Researcher: The target is a bacterial CHP02436-containing protein: MKENVVVNKSKAFAIRIIRLYQYLLSDKKEYILSKQLLRSGTSIGANVKEAIQGQSKKDFIAKMQISLKEASETEYWLDLLHETDYLDENQYISINNDCVELIKLLTSIIKQSKE

The starting nanobody, numbered sequentially along its chain, is: EVQLVESGGGLVQPGGSLRLSCAASGRTSSIFLMAWYRQAPGKGRELVAGILRGGFTFYADSVKGRFTISRDNAKNTLYLQMNSLRPEDTAVYYCVADLEDSDYSGYGSEDGFDYWGQGTLVTVSS

Modeller: The structures and the effects on binding are a prediction model's presumably reasonable guesses, not measurements.

Researcher: What does G112F, in the binder's CDR3 loop, do?

Modeller: Computed binding goes down. G112 makes a backbone hydrogen bond to target K35, and with phenylalanine there the binder has no reliable placement. A bulky ring may be hard to fit beside that bond. The starting design remains the running best.

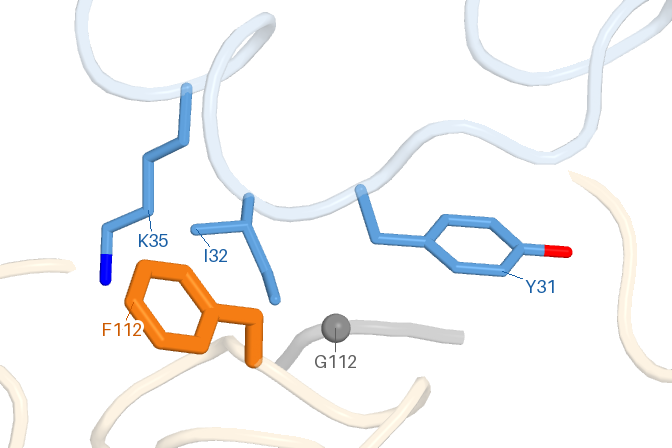
G112F is shown with the old residue in gray, the new one in orange, and target Y31, I32 and K35 in blue. Only one of the repeated predictions is pictured each time, with dashes for its possible hydrogen bonds; the text counts only contacts that most of the models share.

Researcher: And G112E, at the same position?

Modeller: Computed binding goes up, making this candidate the running best. Glutamate keeps the backbone hydrogen bond to target K35 and adds packing against target Y31. Its flexible stem can lie against a ring, and its negative charge plausibly suits the nearby lysine.

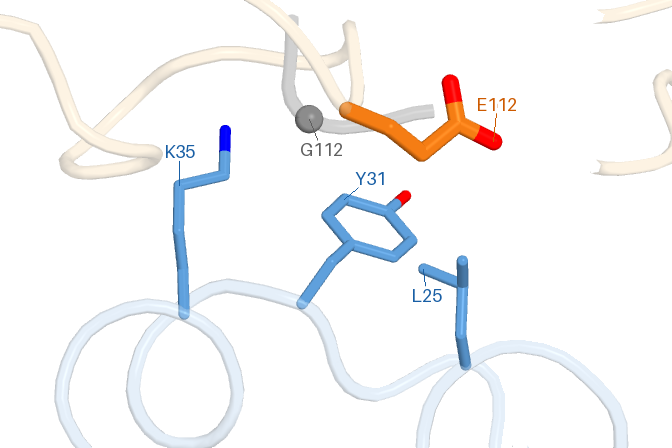
G112E is shown with target L25, Y31 and K35.

Researcher: What happens with E112R?

Modeller: It sends computed binding far down, so E112 stays. Where glutamate engages target Y31 and K35, arginine leaves the docking uncertain. Reversing the charge near K35 could cause repulsion, though the extra length may also matter.

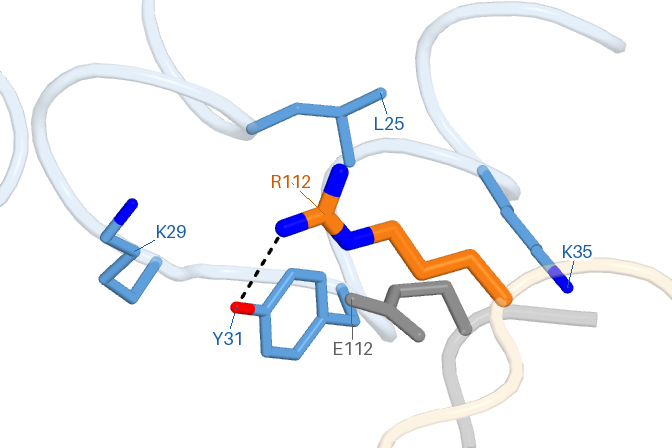
E112R appears beside target L25, K29, Y31 and K35.

Researcher: How about F56Y+Y107E+D111G, spanning CDR2 and CDR3?

Modeller: Computed binding is about level, and the running best stands. F56 rests against target I18, whereas Y56 finds no lasting partner. E107 loses the tyrosine's faint contact with target I32, and position 111 grazes target Y31 either way. The binder also shifts on the target, so I can't tell whether each substitution is neutral or their effects cancel.

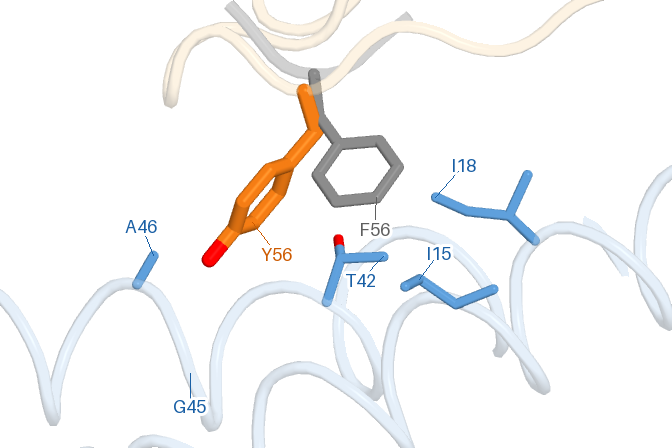
F56Y is shown with target I15, I18, T42, G45 and A46.

Researcher: What does L33M do in CDR1?

Modeller: It leaves computed binding essentially unchanged. Leucine only brushes target Y21 and L38, while methionine packs against L38. That closer hydrophobic contact brings no evident benefit, so L33 is kept.

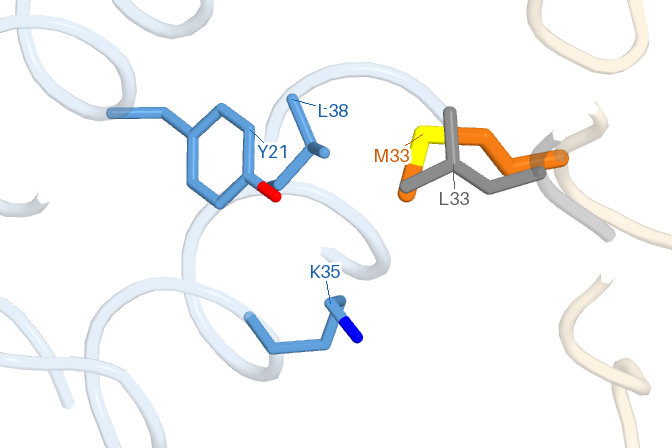
L33M appears with target Y21, K35 and L38.

Researcher: Back in CDR3, what about E112I?

Modeller: Computed binding goes down sharply. Glutamate's packing on target Y31 and backbone bond to K35 give way to an unresolved binding mode. Isoleucine has no charge and branches close to the backbone, and either feature might suit this spot poorly.

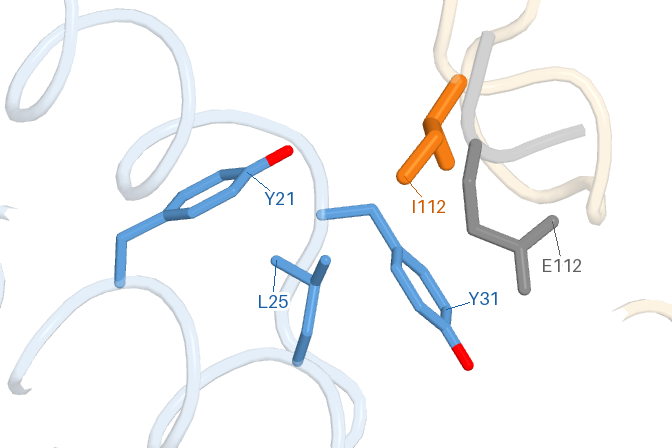
E112I is shown with target Y21, L25 and Y31.

Researcher: And D98W, also in CDR3?

Modeller: There is a large drop in computed binding. D98 packs against target K35 and forms a salt bridge with it, but the tryptophan candidate cannot be placed with confidence. A large neutral ring cannot replace that charge pairing and may crowd the lysine. D98 stays.

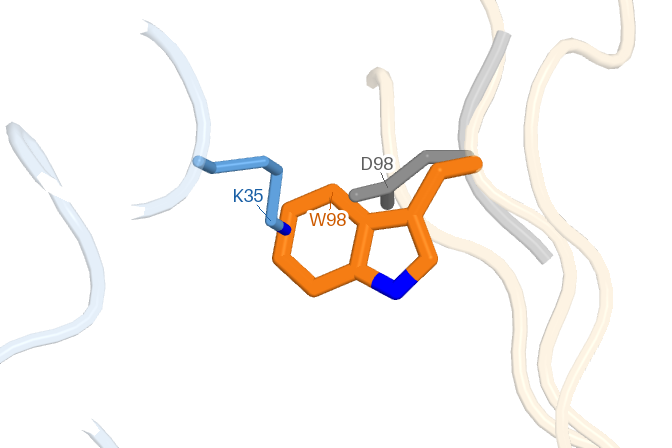
D98W is laid onto the earlier design's pose beside target K35.

Researcher: How does E112L fare?

Modeller: Computed binding goes far down, and no dependable arrangement replaces glutamate's contacts with target Y31 and K35. Leucine branches farther out than isoleucine, so branching next to the backbone cannot be the whole explanation. With phenylalanine and arginine also disfavored, I infer that this position tolerates having no side chain and prefers an acidic one to hydrophobic or positive bulk.

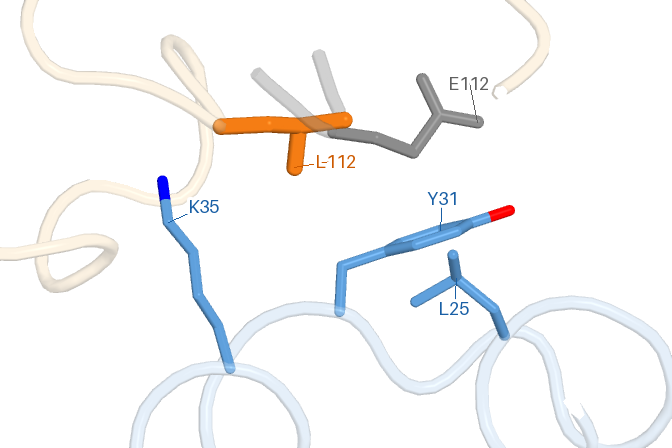
E112L appears with target L25, Y31 and K35.

Researcher: What comes of L52H, in CDR2?

Modeller: Computed binding goes down, so leucine is retained. L52 nestles against target I18, L38 and T42, while histidine leaves the binder's position in doubt. That largely nonpolar patch probably suits an aliphatic side chain better than a polar ring needing hydrogen-bond partners.

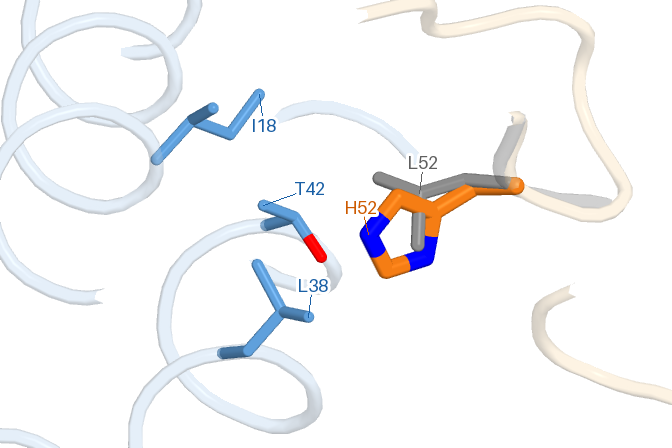
L52H is laid onto the earlier design's pose with target I18, L38 and T42.

Researcher: And F58N, farther along that loop?

Modeller: Computed binding falls steeply. F58 lies across target I18, Y21 and Q22, and with asparagine no convincing complex emerges. A small polar amide presumably cannot cover the helix surface as the ring does. F58 stays.

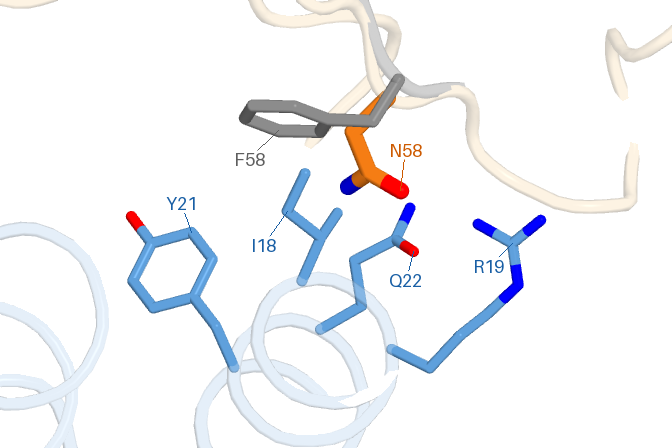
F58N is laid onto the earlier design's pose with target I18, R19, Y21 and Q22.

Researcher: What is the effect of F56R?

Modeller: It takes computed binding a long way down and is not kept. Phenylalanine packs against target I18, whereas the arginine candidate has no trustworthy fit. Replacing an aromatic face with a charged group beside a hydrophobic residue is a likely cause.

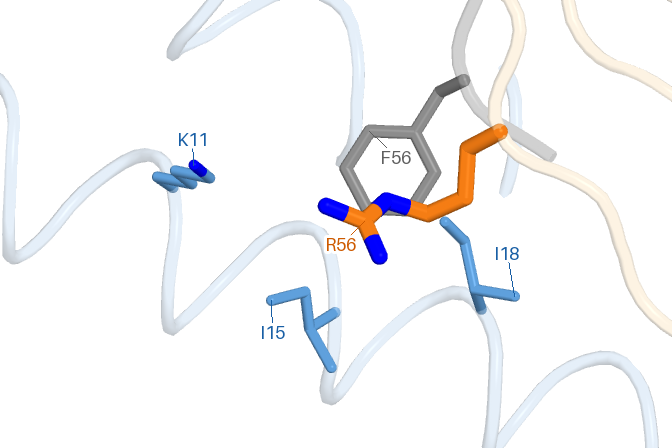
F56R is shown with target K11, I15 and I18.

Researcher: What about F56Y+E100D+S109G, across CDR2 and CDR3?

Modeller: Computed binding goes up, and all three enter the running best. Y56 only skims target K11 and I18, where phenylalanine packs against I18. D100 lightly touches target R39, and G109 target I32, whereas neither predecessor has a steady contact. Elsewhere, binder D114 gains a salt bridge to target K35. A shorter acid and a flexible glycine might let CDR3 settle differently, but no single substitution can take the credit.

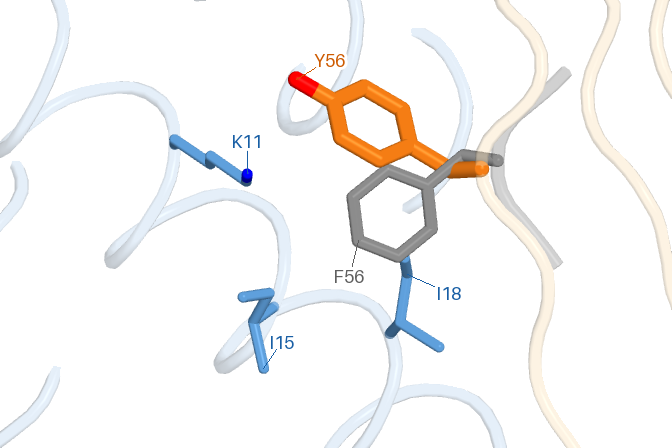
F56Y appears beside target K11, I15 and I18.

Researcher: How does G106D+E110G+E112G, all in CDR3, compare?

Modeller: Computed binding goes down, leaving the running best as it is. Positions 106 and 110 lose their light contacts with target I32 and Y31, respectively. G112 retains the backbone bond to target K35 but gives up the packing on Y31. That fits the earlier preference for glutamate, though the other substitutions may contribute.

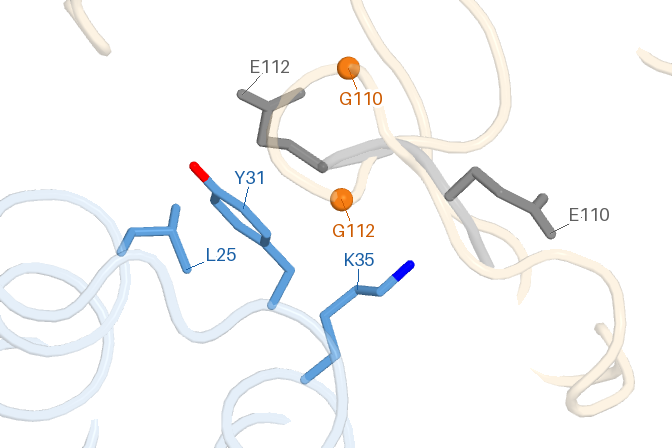
E112G and E110G are shown with target L25, Y31 and K35.

Researcher: What does G54A do in CDR2?

Modeller: It moves computed binding up and joins the running best. Neither glycine nor alanine contacts the target consistently. Nearby, binder Y56 gains packing against target A14, while the salt bridge from binder D114 to target K35 disappears. Alanine may help by restricting the loop's flexibility, and that particular bridge seems dispensable.

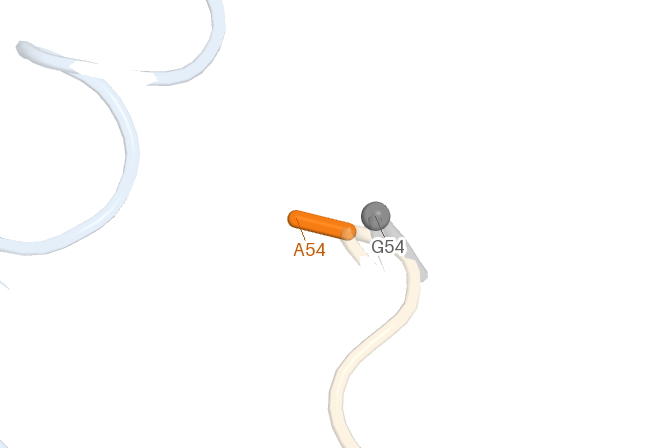
G54A is shown with no target residue close enough to draw.

Researcher: And T57I, in the same loop?

Modeller: Computed binding goes up, so I57 is carried forward. Neither residue has a stable contact with the target, and the contacts don't explain the gain. An indirect effect on its binder neighbors Y56 and F58 is only a possibility.

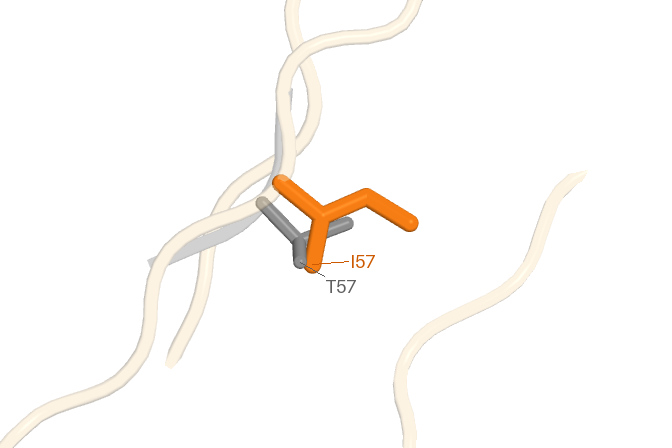
T57I appears with no target residue near enough to include.

Researcher: What happens with A54F+F58L+Y104L, in CDR2 and CDR3?

Modeller: Computed binding goes down heavily, and none is kept. A54 by now grazes target A46, while F54 packs against T42, S43 and A46. L58 keeps phenylalanine's contacts with target I18 and Q22 and adds Y21. Y104 brushes target Q36 and W77, and L104 only Q36. Meanwhile, binder L52 loses its packing on target I18. The new ring might displace CDR2, or leucine might fill the space at 58 less well, but these effects can't be separated. Touching more residues need not mean a better fit.

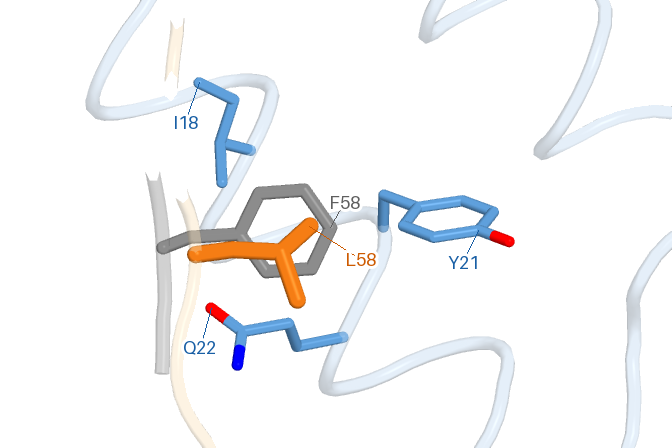
F58L is shown with target I18, Y21 and Q22.

Researcher: And Y56F+D111P+E112G, in those same loops?

Modeller: This candidate's computed binding goes down. Y56 now packs against target A14, I18 and T42, while phenylalanine keeps only A14 and I18. P111 loses aspartate's glancing contacts with target Y31 and K35. G112 preserves the backbone bond to K35 but lacks glutamate's packing on target L25 and Y31, and binder framework residue L47 also comes away from L25. Any of these losses could contribute.

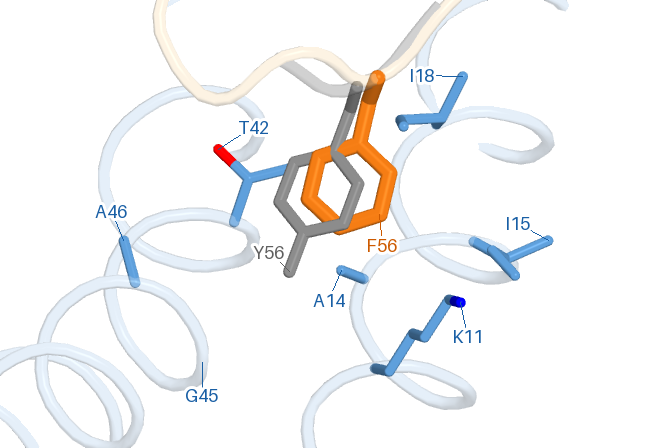
Y56F appears with target residues including A14, I18 and T42.

Researcher: Which design is best overall?

Modeller: The one carrying G54A+F56Y+T57I+E100D+S109G+G112E. Its computed binding is far above the starting design's, and its interface is predicted with confidence.

Its sequence is: EVQLVESGGGLVQPGGSLRLSCAASGRTSSIFLMAWYRQAPGKGRELVAGILRAGYIFYADSVKGRFTISRDNAKNTLYLQMNSLRPEDTAVYYCVADLDDSDYSGYGGEDEFDYWGQGTLVTVSS

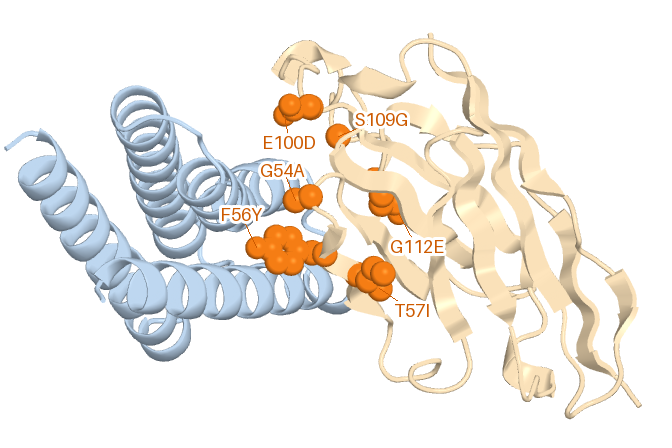
The whole final complex shows the target in pale blue and the binder in pale orange, with side chains that differ from the start as orange spheres.

Researcher: So what does this target want from a binder?

Modeller: The predictions favor hydrophobic and aromatic cover around target I18. That means an aliphatic binder L52 against I18, L38 and T42, an aromatic Y56 against A14, I18 and T42, and the F58 ring against I18 and Q22. Alanine at 54 and isoleucine at 57 appear to help indirectly.

Around target K35, they favor acidic residues. Binder D98 supplies the salt bridge, while E112 bonds through its backbone and packs against target L25 and Y31.

Other modelled contacts are untested by substitution: binder F32 on target L38 and R39, binder L47 on target L25, a backbone hydrogen bond from binder Y59 to target Q22, and a salt bridge from binder D61 to target R19. Binder K64 also lies near R19, a possible source of repulsion.

The predictions argue against histidine at 52, arginine at 56, asparagine at 58, tryptophan at 98, and bulky hydrophobic or positive side chains at 112. They favor keeping the nonpolar patch covered and the target's K35 flanked by acids.